How does a binder grip a site made largely of small or greasy side chains and stretches of loop backbone, with a few acidic groups among them? That is the problem this PIN domain-containing protein poses for a 123-residue nanobody. All structures and changes in binding described here come from computation, and none is measured.

The target, possibly one domain of the full protein: MKLTLKVETADTAYEVVTNLYVIILWERKYKRKASDMAAGIGVEDLAFMAYEASKLNKIVVPADFDSFVKGLTNIEVVDTEAVNPT

The starting nanobody: QVQLQESGGGLVQAGGSLRLTCALSERSINLLILGWFRQPPGKEREFVASLLPALDVSHYTDSVKGRFTISRDNAENTLYLQMNSLKTEDTAVYYCAALRVGRTGSASYYQYWGQGTQVTVSS

The predicted pose of the binder on its target:
Amino acid sequence: MKLTLKVETADTAYEVVTNLYVIILWERKYKRKASDMAAGIGVEDLAFMAYEASKLNKIVVPADFDSFVKGLTNIEVVDTEAVNPT
Amino acid sequence: QVQLQESGGGLVQAGGSLRLTCALSERSINLLILGWFRQPPGKEREFVASLLPALDVSHYTDSVKGRFTISRDNAENTLYLQMNSLKTEDTAVYYCAALRVGRTGSASYYQYWGQGTQVTVSS
């Protein structure tokens, strides 16, 4: 159960991977079931999961979510496991 | 450009079961939301079920909950709809559909569609 998210800001680009904990944080924050994401995922959903996943991976991010969002230039889902990395 | 092809439709008696299959050309279905829609005779296309494979979560319209199961096989790049306890009201052309998850995508707008397979439930 994971999404790989590519995060871009004016100064940097990196990838983070969600885990079950990040999904639970999302459910708590928005008072919604993870199954609702099967009906559609918005940009805020991707940004929130990327923000929390960034903190778990000790990537330097702004202290609050709104500041993180203001700094985003791009966010997208990527699949780095689809191709043999070698 | 994802290509989809449904199969497994047919004629079945009420109370029976049928399994629809959707073959996808996309090797990375974890980048997709996958869905089943249906168009009953003389009615508009309606949502049946959806799956976000990356998170292994699904969503169903109320009329099919407990009767239909959406699933996938990543190795075969295939989406399924298991339909149990079929009713005559389930008669429709069934379509599989896909939407890429991304920053610029229309979150509720499916971009790729199959050609449909007929399901007819007789009493």

Numbering is sequential along each chain, with no antibody scheme. At the start, the binder's CDR1 loop lies against target V77 to D79, CDR2 covers the target's N-terminus and the helix around A38, and CDR3 reaches target I41 and V77. Each round modifies the current lead, the best design so far.

## Round 1

What happens when binder L becomes W at position 31 and V becomes A at 101? L31 rests on target V77, V78 and D79, and V101 on target I41 and V77.

The predicted loss is large, and the starting design stays. The variant cannot be placed reliably on the target. Tryptophan may crowd this patch while alanine leaves it underfilled.

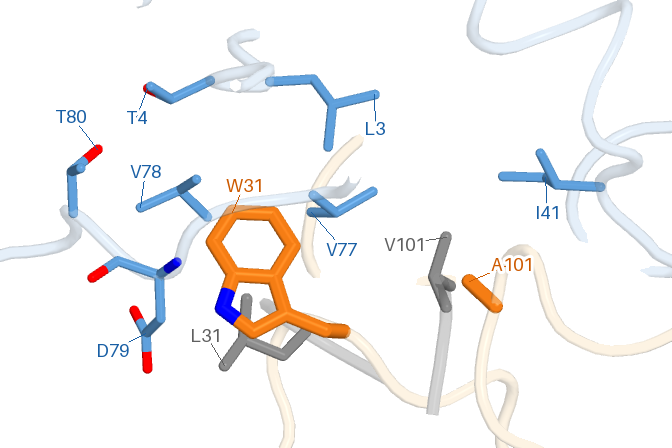
L31W and V101A near target I41 and V77 to D79, with old side chains gray, new ones orange and target residues blue. Throughout, dashed lines are the polar contacts of just the one model drawn; the description keeps to bonds found in a majority of the models.

## Round 2

What about L to D at position 31 and G to D at 102? Binder L31 covers target V77 to D79, while G102 grazes target L46 and V77.

Predicted affinity is far lower, and no dependable binding geometry emerges. The new carboxylates would face nonpolar groups and the target's acidic D79, a plausible mismatch. Neither is kept.

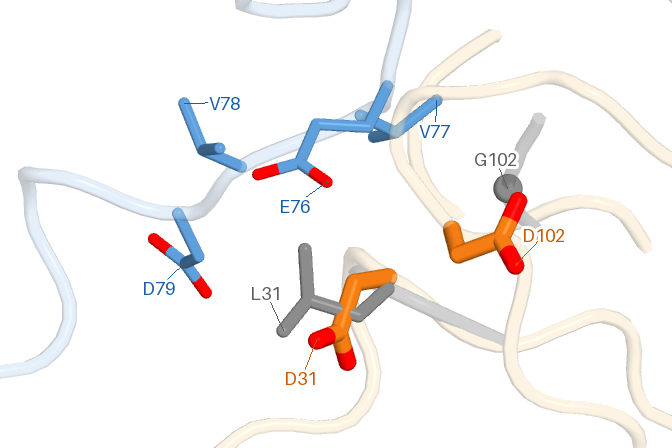
L31D and G102D laid onto the earlier design's pose, beside target E76 to D79.

## Round 3

Do T to S at position 104 and S to Y at 108 matter? Neither of these CDR3 residues holds a steady contact with the target.

Together they give a predicted gain, and the variant becomes the current lead. S104 brushes target V43, while Y108 finds no lasting partner. Such sparse contacts do not explain the improvement.

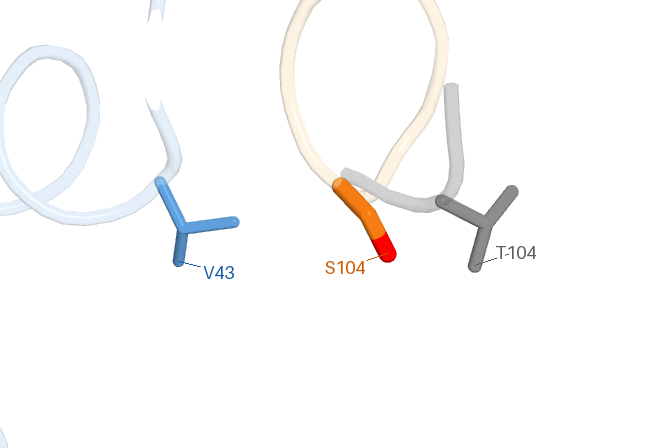
T104S beside target V43.

## Round 4

What follows from S to T at position 58, S to T at 104, G to L at 105 and Y to S at 108? S58 lightly touches target S35 and A38, S104 skims target V43, and G105 skims target I41 and V43. Y108 has no steady contact.

The set is computed to be strongly unfavorable and is dropped. No trustworthy complex is modelled. Undoing both substitutions from the previous round probably contributes, though the other two may also matter.

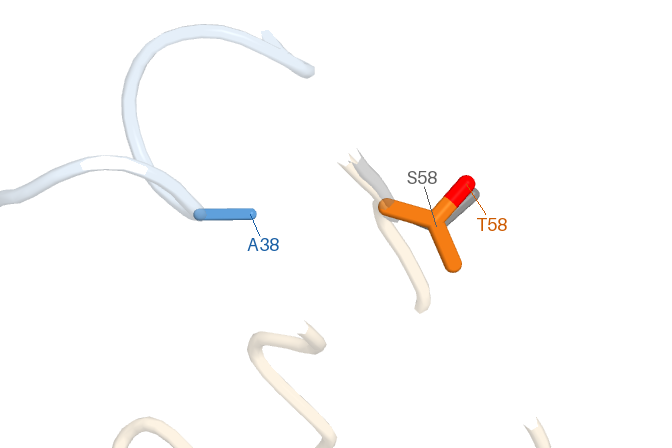
S58T beside target A38.

## Round 5

How does the binder respond to S to D at position 28 and S to L at 106? S28 hydrogen-bonds to target D79, and S106 to the backbone of target I41.

Predicted affinity falls sharply, so the current lead stands. The variant's position on the target is uncertain. Aspartate may repel target D79, and leucine has no hydroxyl to offer a backbone, but the effects cannot be separated.

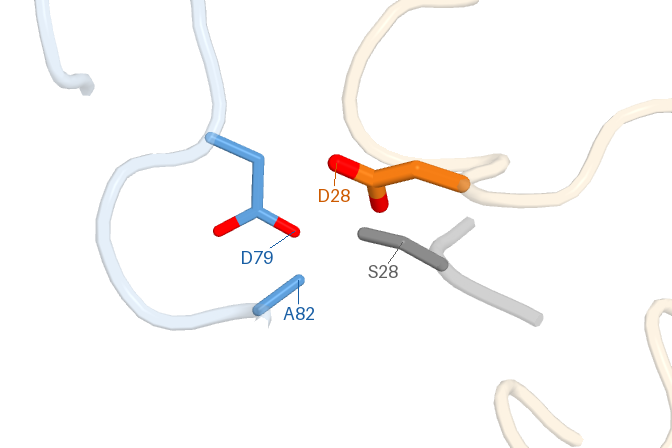
S28D near target D79 and A82.

## Round 6

What comes of L to M at position 52, L to K at 99, G to P at 105 and A to P at 107? L52 sits against target M37, A38 and I41, and G105 grazes target I41 and V43. L99 and A107 have no regular partners.

The combination is computed to be favorable, and all four carry forward. M52 contacts target L3, M37 and A38, and K99 hydrogen-bonds to the backbone of target A39. P105 and V101 gain packing against target I41, and P107 brushes target A39. In exchange, binder A54 lets go of target K2 and L3, and binder H59 of target A39. A new hydrogen bond and a CDR3 stiffened by prolines may outweigh those losses, although no single substitution can take the credit.

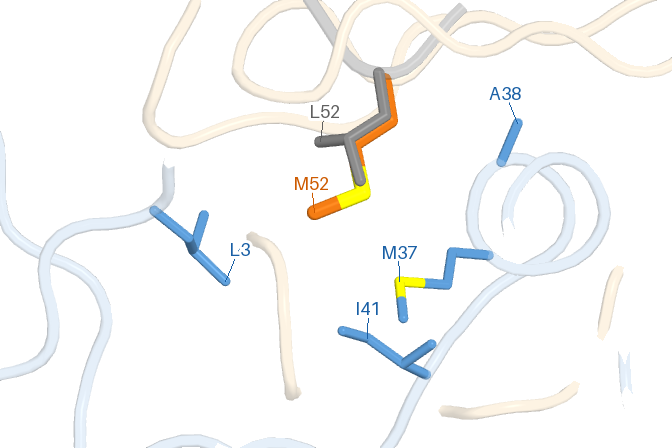
L52M among target L3, M37, A38 and I41.

## Round 7

What if CDR2 takes S to D at position 50 and L to Y at 55? S50 hydrogen-bonds to the backbone of target A38, and L55 nestles among target M1, K2, L3, I23 and M37.

A large predicted loss rules out the pair, and no convincing bound arrangement appears. Charged aspartate cannot donate a hydrogen bond to a backbone carbonyl, and tyrosine may be too bulky for the space leucine fills.

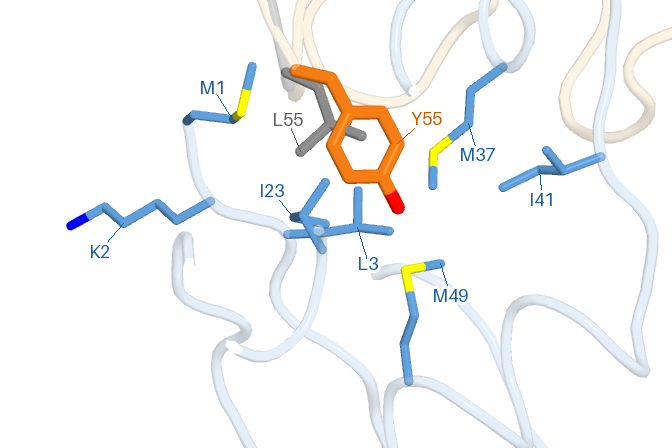
L55Y laid onto the earlier design's pose, among target M1, K2, L3, I23 and M37.

## Round 8

How do L to I at position 31, M to V at 52, A to V at 54 and P to Y at 107 fare? L31 lies on target V77 to D79, and M52 on target L3, M37 and A38. A54 just reaches target M1 to L3, and P107 target A39.

Predicted affinity is much lower, and the set is discarded. The model settles on no reliable placement. Isoleucine and valine branch close to the backbone, so they may fit poorly even though they keep these positions nonpolar.

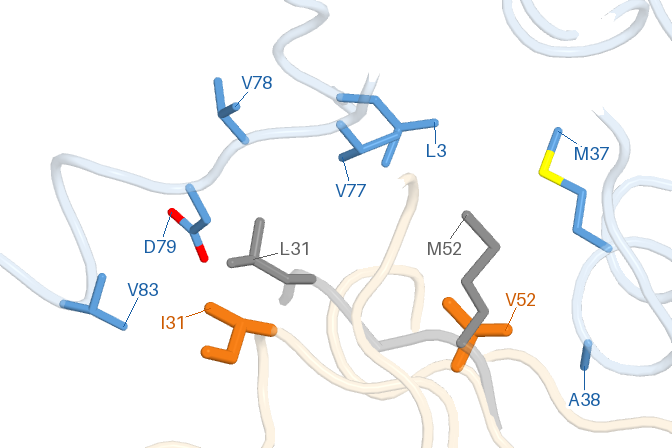
M52V and L31I with target L3, M37, A38 and V77 to D79.

## Round 9

What is the effect of S to R at position 28, V to P at 57, R to S at 103 and P to I at 105? S28 bonds to target D79, and V57 leans on target A34 and S35. R103 grazes target I41, against which P105 packs.

The result is a large predicted loss, with no credible docked structure, and the current lead is unchanged. Adding a proline to CDR2 while removing one from CDR3 could reshape both loops.

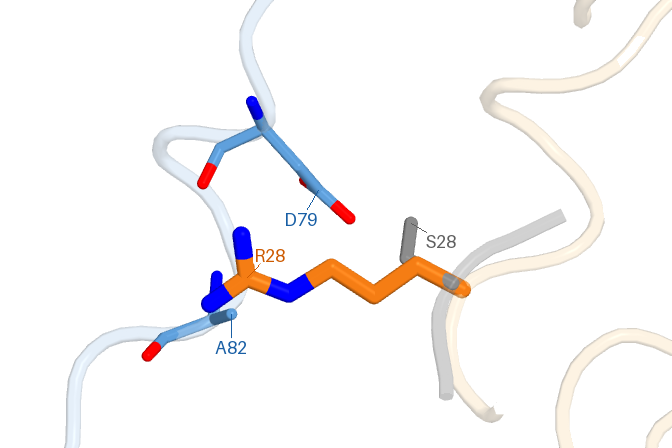
S28R laid onto the earlier design's pose, near target D79 and A82.

## Round 10

Where do L to I at position 51, L to P at 55, K to D at 99 and G to N at 102 take the design? L51 skims target A38, and L55 fills the patch around target L3 and I23. K99 bonds to the backbone of target A39, and G102 pairs backbone to backbone with target I41.

They are computed to be highly unfavorable and are left behind. The binding mode is unresolved. Proline lacks leucine's reach and aspartate lacks lysine's donor group, so several attachments may fail at once.

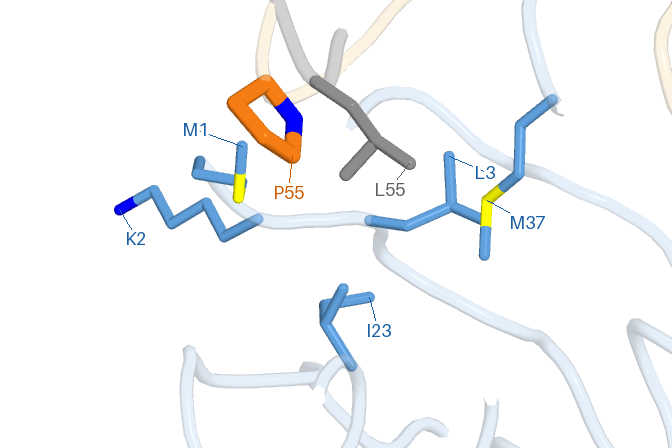
L55P laid onto the earlier design's pose, among target M1, K2, L3, I23 and M37.

## Round 11

What results from S to A at position 28, L to F at 31, I to F at 33 and V to G at 101? S28 and L31 hold the target's V77 to D79 stretch, I33 lightly meets target M37, A38, G40 and I41, and V101 bridges target I41 and V77.

Predicted affinity drops steeply, and the variant is set aside. The binder shifts, with F33 pressing on the residues I33 only brushed. A28 and F31 lose steady contact, and G101 merely grazes target V77 and D79. Binder L32, M52 and H59 pick up contacts, but K99 loses its hydrogen bond and L55 leaves target K2. The added packing apparently cannot make up for what is lost.

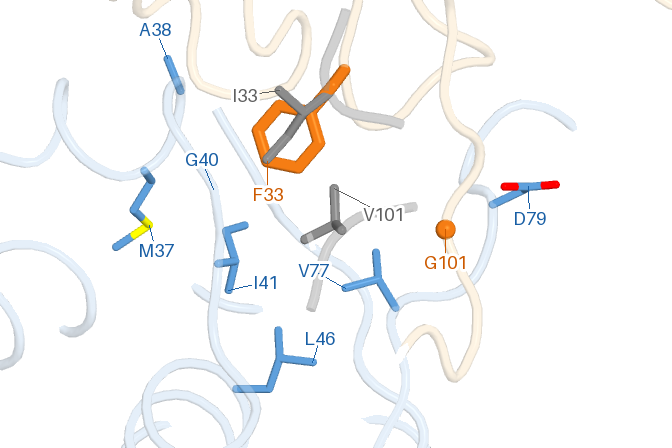
I33F and V101G with target M37, A38, G40, I41, V77 and D79.

## Round 12

What do two lysines, S to K at position 28 and N to K at 30, do near an acid? S28 hydrogen-bonds to target D79, and N30 lightly touches target V77 and D79.

Predicted affinity is about the same, so the current lead remains. K28 lies against target D79 without the hydrogen bond, K30 skims target V77, and binder H59 gains contact with target A38 and A39. No salt bridge appears. The serine's bond seems dispensable in this setting.

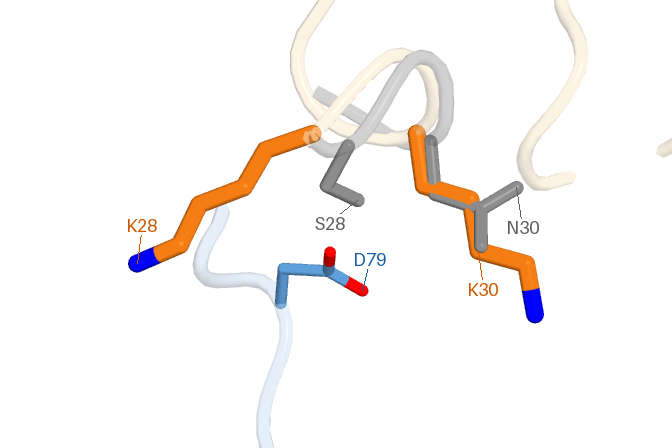
N30K and S28K near target D79.

## Round 13

Does anything change with I to L at position 29 and Y to D at 109? Neither binder residue consistently touches the target.

Predicted affinity is higher, and both substitutions join the current lead. L29 and D109 also lack steady contacts, but binder I33 now settles against target G40. An indirect effect on loop shape is possible, though the contacts leave the cause open.

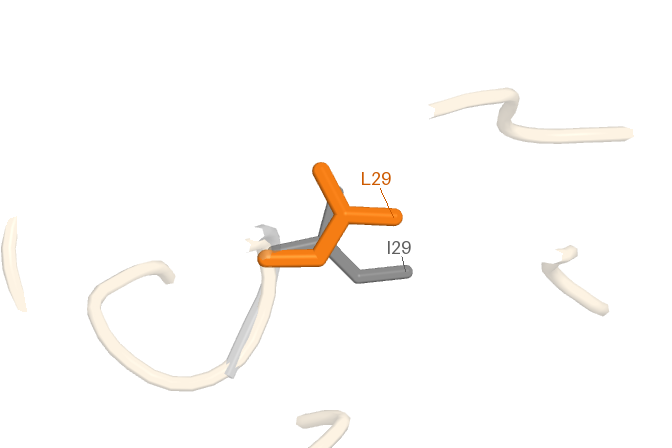
I29L, with no target residue close enough to be drawn.

## Round 14

How does CDR3 take K to R at position 99 and P to G at 105? K99 bonds to the backbone of target A39, and P105 rests on target I41.

The pair brings a large predicted loss and is not kept. Neither new residue holds a contact, and binder I33 leaves target G40, although M52 gains target I41. Arginine preserves the charge without preserving the bond, and glycine may loosen the loop.

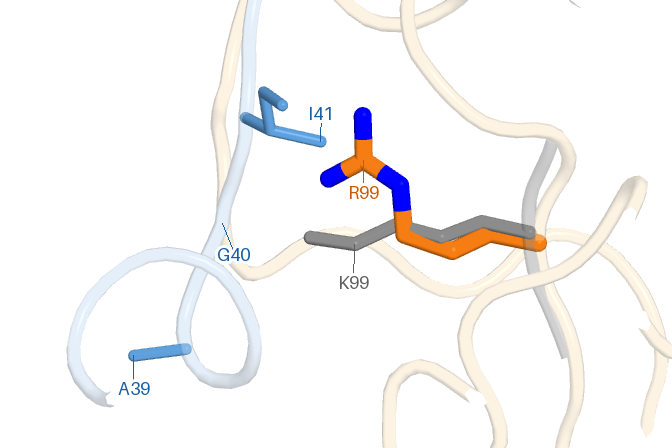
K99R near target A39, G40 and I41.

## Round 15

What happens with the more polar pair of L to H at position 31 and P to Q at 105? L31 covers target V77, V78 and D79, and P105 meets target I41.

Computed binding is essentially unchanged, and the current lead stays. H31 packs against target V77 and D79 and hydrogen-bonds to the latter. Q105 keeps target I41 and bonds to target D45. Binder R100 forms a salt bridge with target E76, and binder N30 and H59 add contacts, while I33 loses target G40. The new polar interactions may only repay the cost of shedding water.

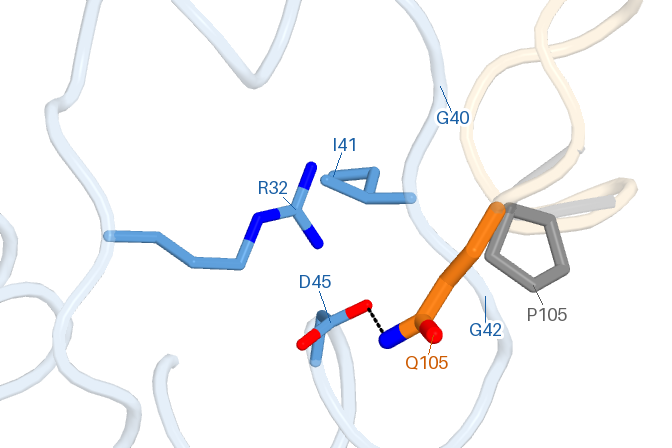
P105Q with target R32, G40, I41, G42 and D45.

## Round 16

What about S to A at position 104 and Y to R at 110? S104 shares a backbone-to-backbone hydrogen bond with target I41, and Y110 grazes target A38.

Predicted affinity is far lower, so neither carries forward. Both new residues lack steady contacts. Binder V57, K99 and P105 also lose their respective holds on target A38, A39 and I41, while M52 gains target I41. Alanine has the same backbone groups as serine, so the missing bond suggests a change in loop conformation.

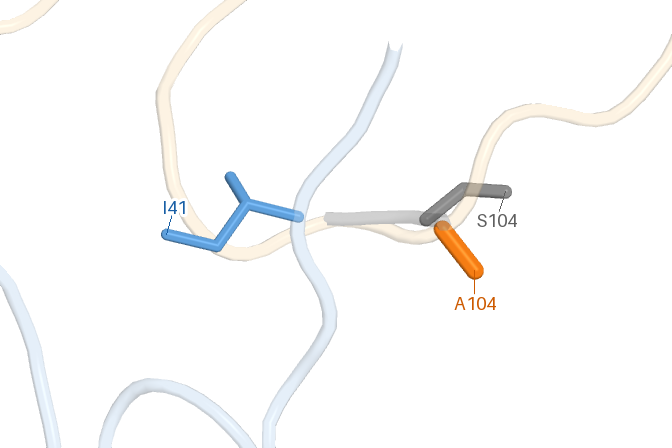
S104A beside target I41.

## Round 17

What do S to T at position 58 and S to D at 106 bring? S58 brushes target S35 and A38, and S106 brushes target A39.

There is a predicted gain, and this variant becomes the current lead. T58 and D106 make the same light contacts as before, which leaves the improvement unexplained. T58 also belongs to the unfavorable set in round 4, a reminder that a group's outcome is no verdict on each member.

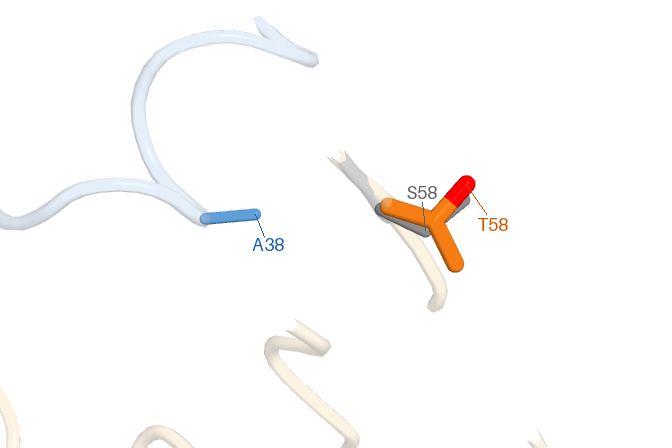
S58T next to target A38.

## Round 18

How do L to W at position 51, M to V at 52, L to V at 55 and P to L at 107 play out? L51 and P107 skim target A38 and A39, respectively. M52 contacts target L3, M37 and A38, and L55 contacts target M1, K2, L3 and I23.

The set is computed to be very unfavorable and is rejected. No well-defined complex results. The shorter valines may fall short of the patch around target L3, though the other substitutions could also disturb the loops.

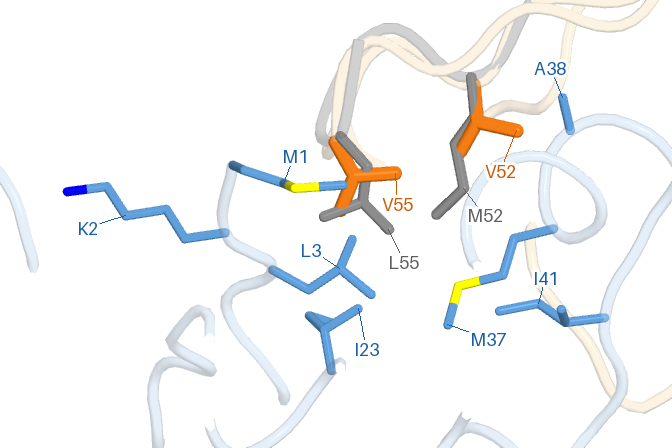
L55V and M52V laid onto the earlier design's pose, with target M1 to L3, I23, M37 and A38.

## The resulting design

Which design is best overall? It is the one from round 17, with a confidently modelled interface and far higher predicted affinity than the start. Its new residues are L29, M52, T58, K99, S104, P105, D106, P107, Y108 and D109.

Its sequence: QVQLQESGGGLVQAGGSLRLTCALSERSLNLLILGWFRQPPGKEREFVASLMPALDVTHYTDSVKGRFTISRDNAENTLYLQMNSLKTEDTAVYYCAAKRVGRSPDPYDYQYWGQGTQVTVSS

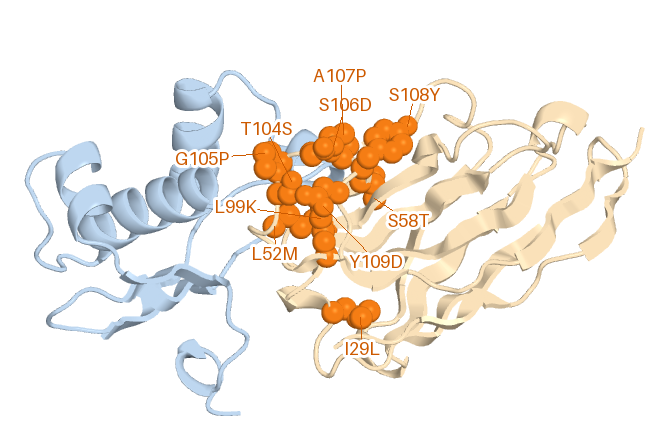
The whole final complex, with the target pale blue, the binder pale orange and side chains that differ from the start as orange spheres.

What does this target want from a binder? The predictions favor nonpolar side chains with enough reach at binder positions 52 and 55, here methionine and leucine, for the patch around target L3. Binder V57 and I33 cover the nearby helix and loop, while L31 and V101 meet at target V77. Histidine at 31 and glutamine at 105 are tolerated together, with much of the packing preserved.

They also favor hydrogen bonds to the target's backbone: from binder S50 to target A38, from binder K99 to target A39, and from the backbone of binder S104 to target I41, with P105 packed alongside. Serine at binder position 28 suits target D79, though lysine is tolerated in the pair tested.

Because every round combines substitutions, warnings about single positions are inferences. The predictions argue against acids at binder positions 28, 31, 50, 99 and 102, smaller side chains at 52, 55 and 101, large aromatics at 31 and 55, and prolines at 55 and 57. They favor keeping CDR3 settled against the target's A39 to I41 segment.